Editing a minibinder against a bacterial MABP domain-containing protein

The target is a bacterial MABP domain-containing protein.

Target sequence: MPNSKLAITNFTIQSIGSAGPQYEHGWEFFPTDLNATVRGNYIYCGFQQGTTDPVTEVNFIAYDGAQSAPIPGWEWSPEDLNKGAKGQYIYMYWRRGNGHKPITSMTFLVTSSSTPPQISGYTQVGCDLNKGAGGEYIWAYYSNTAQPFAFKKELFERA

Starting binder sequence: MLKVFASIDEKENRIFLRAYDLDDKSKKPAFYAIFQITGDDVSPYSLRVRKSSKEILEELLKGIKELKLTEEQIKKLRKILESILQ

Modelled complex:
């Protein structure tokens, strides 16, 4: 049985009409609604953890128009993270290997700051997830060194 | 004038932090965070920063000292808070 360090092995984006992620078999979810500053669907980032073929790179990219395919060499979610808002179209991409370190953790910061702050032990990645929509900014961060989580269930977010 | 709350959910090993600016009539927290504890490590799970100030940082650190955390957990938590609160 493998006892290697746990890392994130997959991502998904769930767009739903009610608050709180709809837990599906085999998926955990970060608690932040990525569409928190506008009306529309709630958008949650889900993940899986394991020791085999971990995700090593992640990005969030904004476009003026909707995208119908991933960037060559990247996996993606086809869900626009800015869905139902006036802003740009924003998509999550990830890939594996390429000599990069496994991603062990992610977090999202909802803030009034147009400049993402540094978070010790984390690397800021991608664009503002509310780009062009107004309201608060949402910044994504990943870590290659934070210990993996052993999630059983999403915690209540008390924002 | 600030009012801060710091607590641990020992069942799920999570730290909850909130700061309210009592001069802000919105009643929304100026700062809200949930951290996951895993051994000696602490990781940000959910973060919302509506206001960033040295006073918020100082008051949160006072509240954190009242919690049953190891020295290493406090050190890691402090580093993260210092990086996001100026």

All structures and binding outcomes here are computed predictions, and none has been measured in an experiment.

1. With the starting design as the reference, lysine in place of binder Leu47 is predicted to be severely damaging. The leucine, on the binder's fourth strand, rests against target Leu109 and pairs its backbone with target Val110. The candidate cannot be placed reliably on the target, plausibly because a charge is costly against this nonpolar surface.

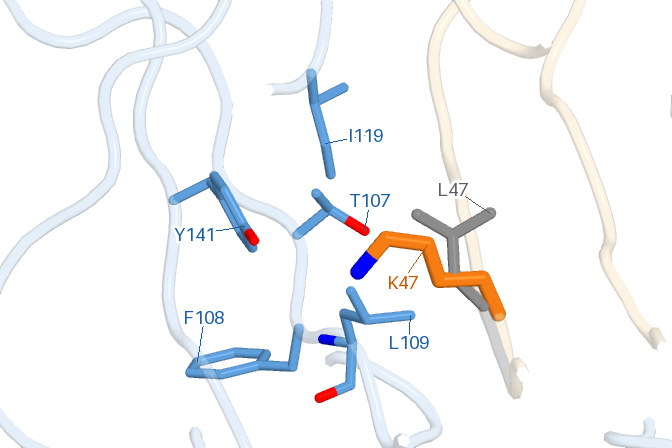
Lysine (orange) in place of binder Leu47 (gray), overlaid on the reference pose, with target residues including Leu109 and Ile119 in blue. These views use one predicted model apiece and draw its polar contacts as dashes; the text follows the consensus of the predictions, so the two can differ.

2. Arginine in place of binder Tyr45, aspartate in place of Leu47 and alanine in place of Ser83 are together expected to reduce affinity greatly. In the reference, Tyr45 touches target Pro31, Phe151 and Leu155, while Ser83, on the second helix, hydrogen bonds to the backbone of target Gln118 and Ser120. No dependable pose emerges. The new charges are likely suspects, though no edit is isolated.

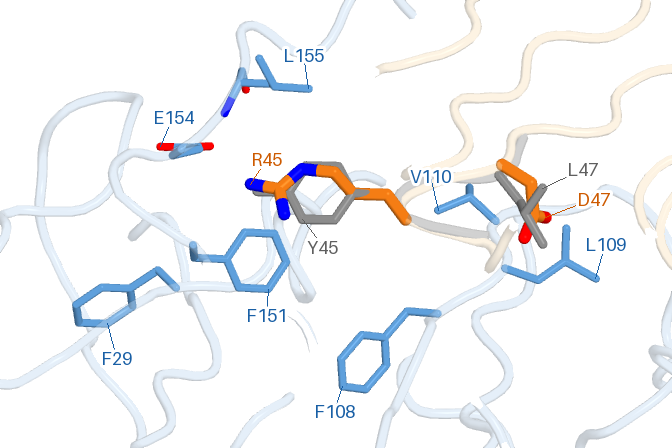
Arginine and aspartate in place of binder Tyr45 and Leu47, overlaid on the reference pose near target Leu109, Phe151 and Leu155.

3. With leucine in place of Val49, the binder is predicted to bind more tightly, and this candidate becomes the reference. Both residues hydrogen bond through their backbone to target Val110, Thr111 and Ser112. Leucine actually gives up valine's packing against target Leu109, so the contacts do not explain the gain.

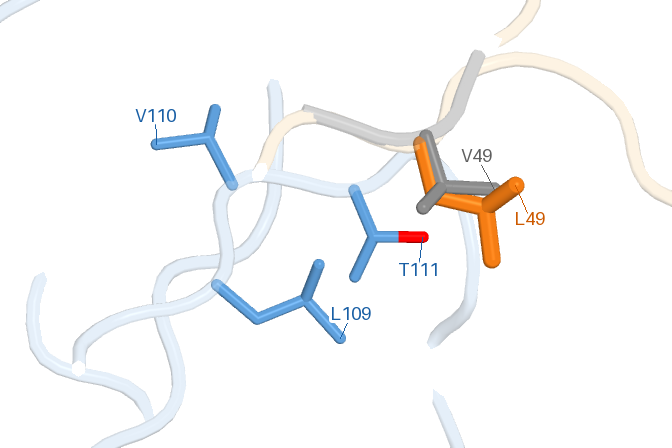
Leucine in place of binder Val49, beside target Leu109, Val110 and Thr111.

4. Tyrosine in place of binder Ile84 is expected to make a much weaker binder. The isoleucine extends from the second helix to meet target Ile119, whereas the candidate finds no convincing placement. A large, rigid ring with a polar tip may fit this aliphatic patch poorly.

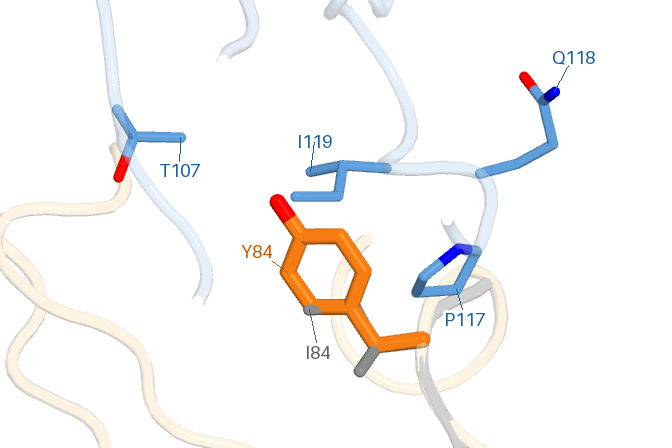
Tyrosine in place of binder Ile84, overlaid on the reference pose near target Pro117, Gln118 and Ile119.

5. Phenylalanine in place of binder Tyr45 is expected to enhance affinity greatly, and the edit is carried forward. Tyrosine contacts target Pro31, Phe149 and Leu155. Phenylalanine keeps the first two, leaves Leu155 and adds target Phe30, Phe47 and Phe151. Without a hydroxyl needing water or a polar partner, the ring can probably settle further into this aromatic cluster. Binder Gln36 and Thr38 also gain packing against target Phe151 and Ala150, respectively.

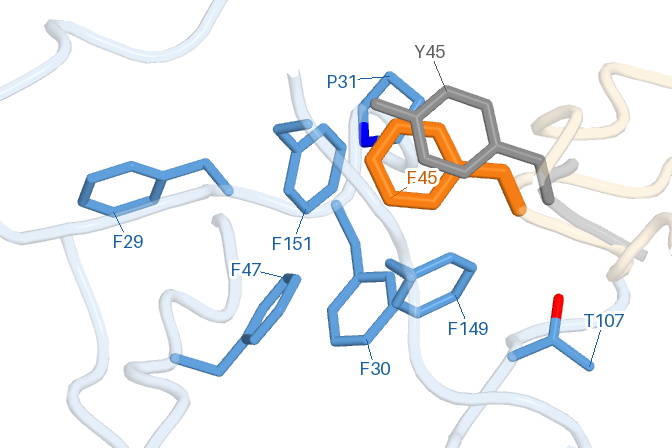
Phenylalanine in place of binder Tyr45, among target Phe30, Pro31, Phe47, Phe149 and Phe151.

6. The candidate with phenylalanine in place of binder Leu47 is predicted to bind far more weakly. Backbone pairing with target Phe108 and Val110 survives, as does contact with target Leu109, and the ring also reaches target Ile119. The contacts offer no clear cause, but they show that touching more of the target need not improve a prediction.

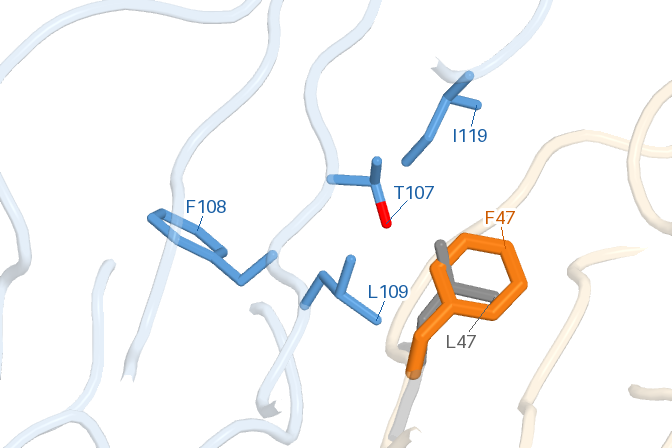
Phenylalanine in place of binder Leu47, near target Phe108, Leu109 and Ile119.

7. Glutamate in place of binder Lys79 is predicted to be tolerated, with no gain, so the reference stands. The lysine, on the second helix, leans on target Ser120, which glutamate only grazes. Neither that contact nor the positive charge seems to matter much.

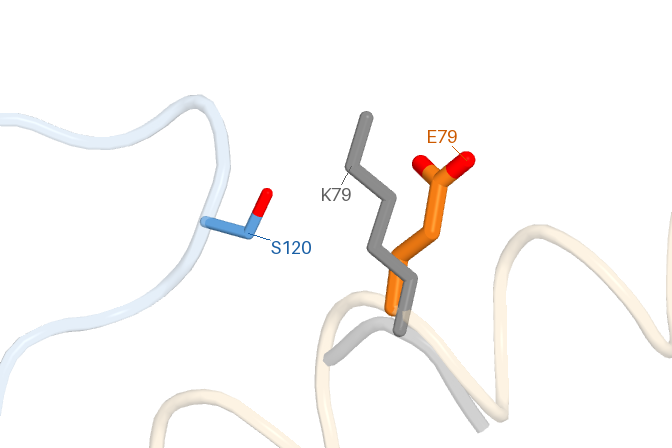
Glutamate in place of binder Lys79, beside target Ser120.

8. Threonine in place of binder Ser46 is expected to reduce affinity. Both side chains sit against target Pro31 and hydrogen bond to target Thr32, so the local contacts leave the cost of the extra methyl unexplained. Elsewhere, binder Lys11 loses a hydrogen bond to target Lys152, while binder Asp41 gains one to target Gln147.

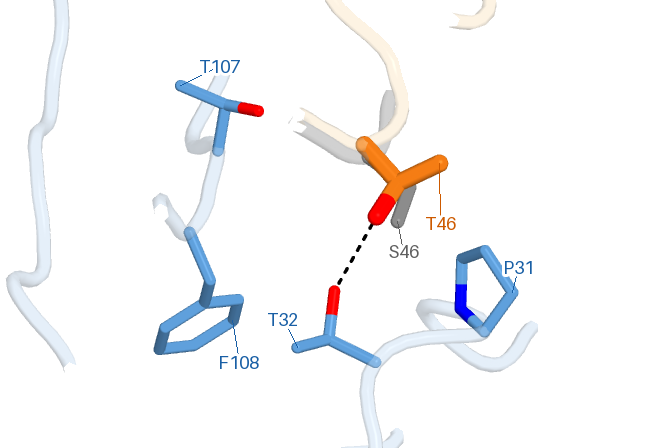
Threonine in place of binder Ser46, near target Pro31 and Thr32.

9. Methionine in place of binder Ser43, glutamine in place of Phe45 and methionine in place of Leu47 are predicted to be highly damaging as a set. Binder Met43 loses serine's hydrogen bond to the backbone of target Gln147, and Gln45 only skims the aromatic cluster. Binder Met47 trades target Leu109 for Ile119 and stops pairing with target Phe108. Losing the ring is a plausible cause, but any of these fourth-strand edits could contribute.

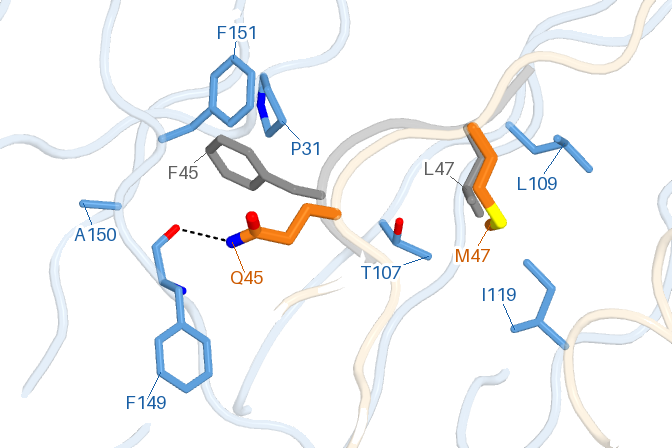
Glutamine and methionine in place of binder Phe45 and Leu47, near target Pro31, Leu109, Ile119 and Phe149.

10. Methionine in place of binder Asn13, glutamate in place of Tyr32 and methionine in place of Ile84 are predicted to be advantageous together, and all three enter the reference. Binder position 13 only brushes target Lys152 either way, and position 32 has no lasting target contact. Binder Met84 keeps target Ile119 and also reaches target Leu109. Its long, flexible, nonpolar chain is the most visible explanation, although it is not tested alone.

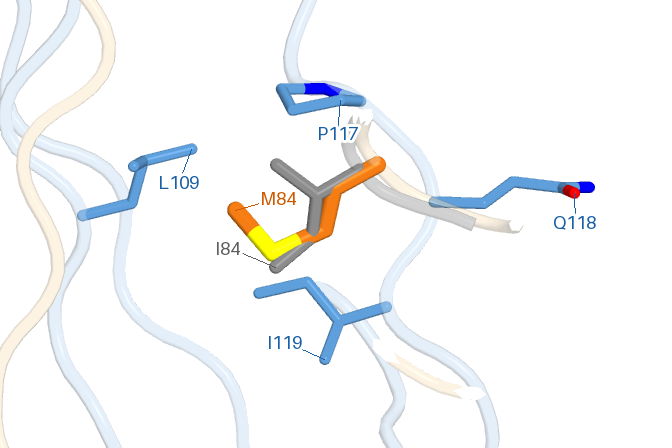
Methionine in place of binder Ile84, near target Leu109 and Ile119.

11. Predicted affinity is essentially unchanged with asparagine in place of binder Asp41, and the edit is not kept. Either residue lies against target Gln147, suggesting that the charge is dispensable. Nearby, binder Thr38 loses hydrogen bonds to the backbone of target Pro148 and Ala150 but gains contact with target Phe149.

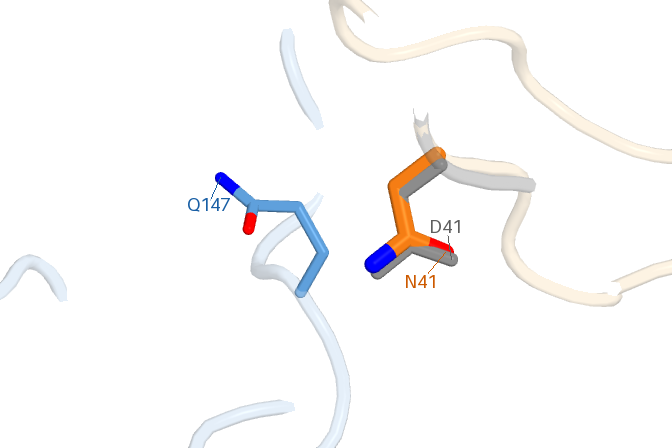
Asparagine in place of binder Asp41, beside target Gln147.

12. A much weaker binder is expected with threonine in place of binder Pro44. The proline nestles against target Thr107 and Tyr122, and its backbone hydrogen bonds to that threonine. The candidate adopts a different pose, with its Thr44 against target Pro31. Proline's constrained ring may help hold the fourth strand in position.

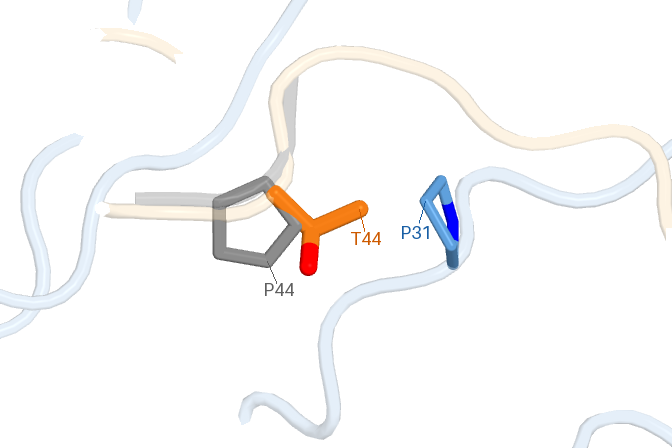
Threonine in place of binder Pro44 near target Pro31, with the reference binder overlaid on the candidate's pose.

13. Isoleucine in place of binder Gln36, methionine in place of Leu47 and phenylalanine in place of Ser83 are expected to reduce affinity sharply. In the reference, Gln36 hydrogen bonds to the target backbone at Ala150, Ser83 does so at Gln118 and Ser120, and Leu47 meets target Leu109. The new side chains cannot make those bonds, but without a trustworthy pose the blame cannot be divided.

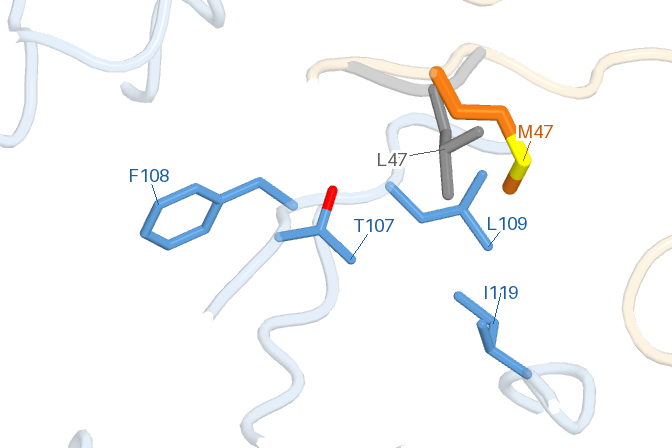
Methionine in place of binder Leu47, overlaid on the reference pose near target Leu109 and Ile119.

14. Tyrosine in place of binder Lys11 is predicted to be neutral, leaving the reference as it is. This loop position hardly reaches target Lys152 with either side chain. The salt bridge from binder Arg50 to target Glu136 disappears at no apparent cost.

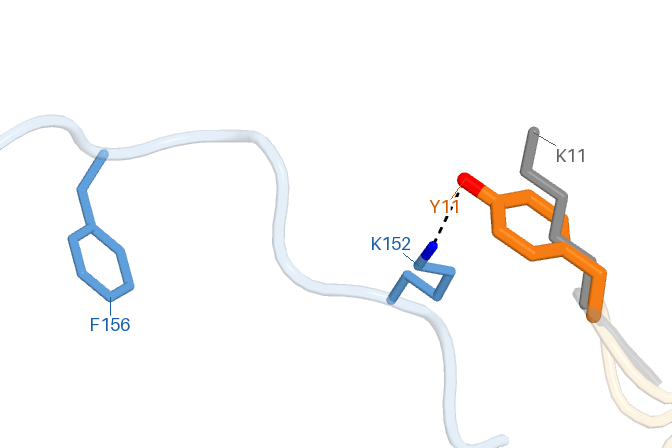
Tyrosine in place of binder Lys11, near target Lys152 and Phe156.

15. With threonine in place of Phe45, glycine in place of Ser46 and arginine in place of Lys79, the binder is predicted to bind much more weakly. Thr45 retains target Pro31 and Phe149 but loses target Phe30 and Phe151. Gly46 gives up the hydrogen bond to target Thr32, while Arg79 makes firmer contact with target Ser120. The smaller residues probably underfill the site, and glycine may loosen the strand.

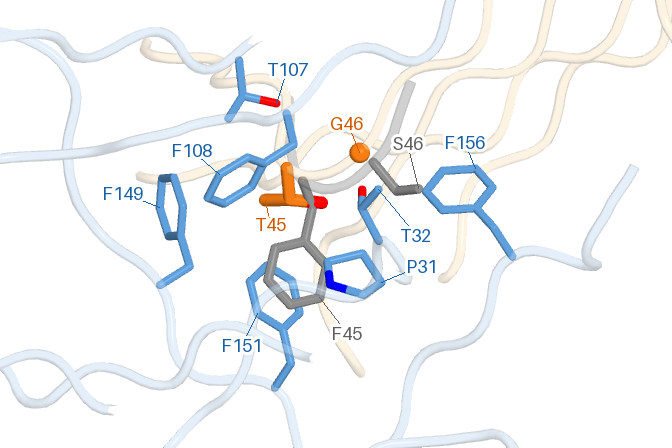
Threonine and glycine in place of binder Phe45 and Ser46, near target Pro31, Thr32, Phe149 and Phe151.

16. Phenylalanine in place of binder Gln36, isoleucine in place of Ser46 and isoleucine in place of Met84 are predicted to be tolerated without improvement, and none is kept. Phe36, on the third strand, covers target Phe149, Ala150 and Phe151 but lacks glutamine's hydrogen bond. Ile46 keeps target Pro31 without bonding to Thr32, and Ile84 no longer reaches target Leu109. Added nonpolar packing may offset these losses.

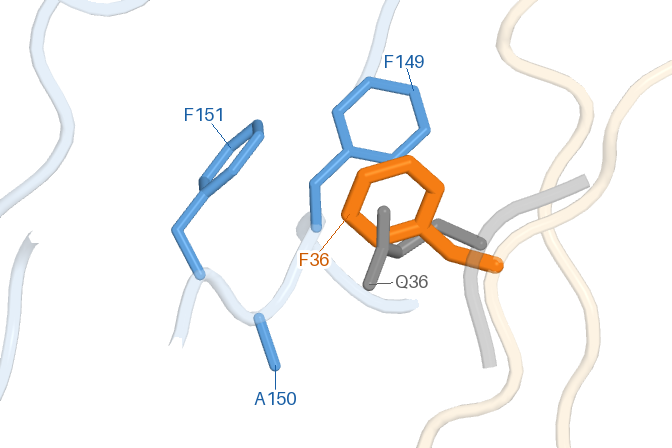
Phenylalanine in place of binder Gln36, beside target Phe149, Ala150 and Phe151.

17. Asparagine in place of binder Arg50 is expected to leave affinity about the same, so arginine stays. This loop residue keeps its backbone hydrogen bond to target Ser112 and loses the salt bridge to target Glu136. As in candidate 14, that bridge appears to add little.

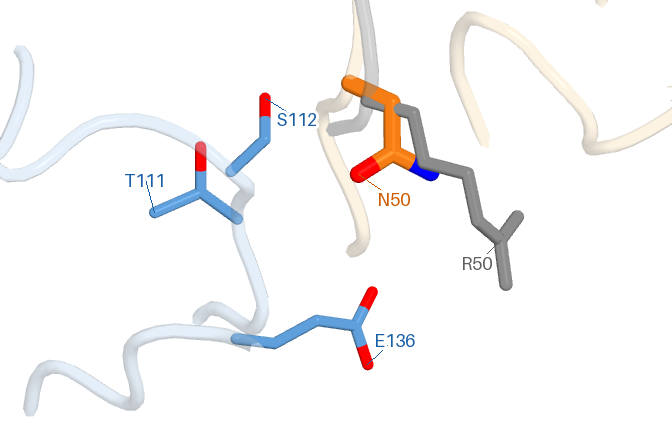
Asparagine in place of binder Arg50, near target Ser112 and Glu136.

18. The candidate with phenylalanine in place of binder Leu47, serine in place of Arg48 and methionine in place of Leu49 is expected to be a weaker binder. The new ring touches target Thr107, Leu109 and Ile119, and Met49 adds target Pro117, both with their backbone pairing intact. Ser48 loses arginine's packing against target Val110 and its salt bridge to target Glu136. That may contribute, although the phenylalanine edit alone is already unfavorable in candidate 6.

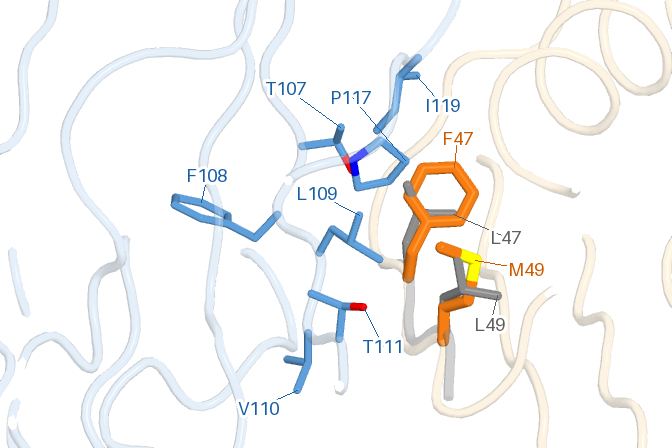
Phenylalanine and methionine in place of binder Leu47 and Leu49, near target Leu109, Val110, Pro117 and Ile119.

The best design overall is candidate 10, which is predicted to bind far more tightly than the start, with a confidently modelled interface. It carries methionine in place of Asn13, glutamate in place of Tyr32, phenylalanine in place of Tyr45, leucine in place of Val49 and methionine in place of Ile84.

Final binder sequence: MLKVFASIDEKEMRIFLRAYDLDDKSKKPAFEAIFQITGDDVSPFSLRLRKSSKEILEELLKGIKELKLTEEQIKKLRKILESMLQ

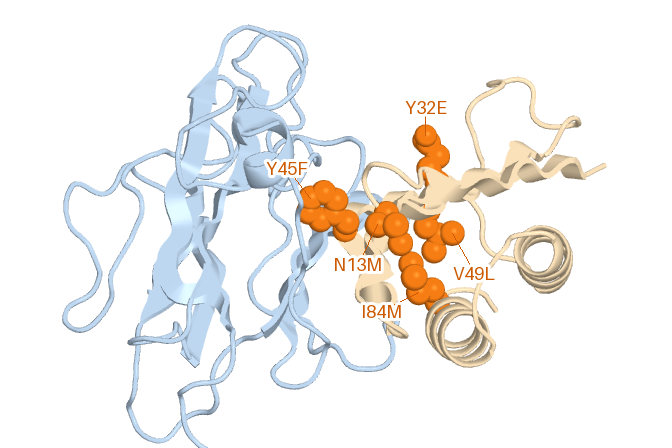
The whole final complex, with the target pale blue, the binder pale orange and side chains that differ from the start as orange spheres.

For this target, the predictions favor a binder strand whose positions 47 and 49 pair with the backbone of target Phe108, Val110 and Ser112, with leucine at both. They favor phenylalanine at binder position 45, against target Phe30, Pro31, Phe149 and Phe151, flanked by proline at 44 and serine at 46. On the binder's second helix, methionine or isoleucine at 84 suits target Ile119. The best design also keeps hydrogen bonds to the target backbone from its Gln36, Thr38, Ser43 and Ser83, and a salt bridge from its Arg48, though none of these residues is tested alone.

The predictions argue against a charge or an aromatic ring at binder position 47, tyrosine at 84, threonine at 44 or as a lone edit at 46, and a ring hydroxyl at 45. Small or polar residues at 45 also fare poorly, though only combinations test them. The charges at binder positions 11, 41, 50 and 79 appear to matter little, so predicted affinity seems to rest mainly on strand pairing and closely fitted nonpolar side chains.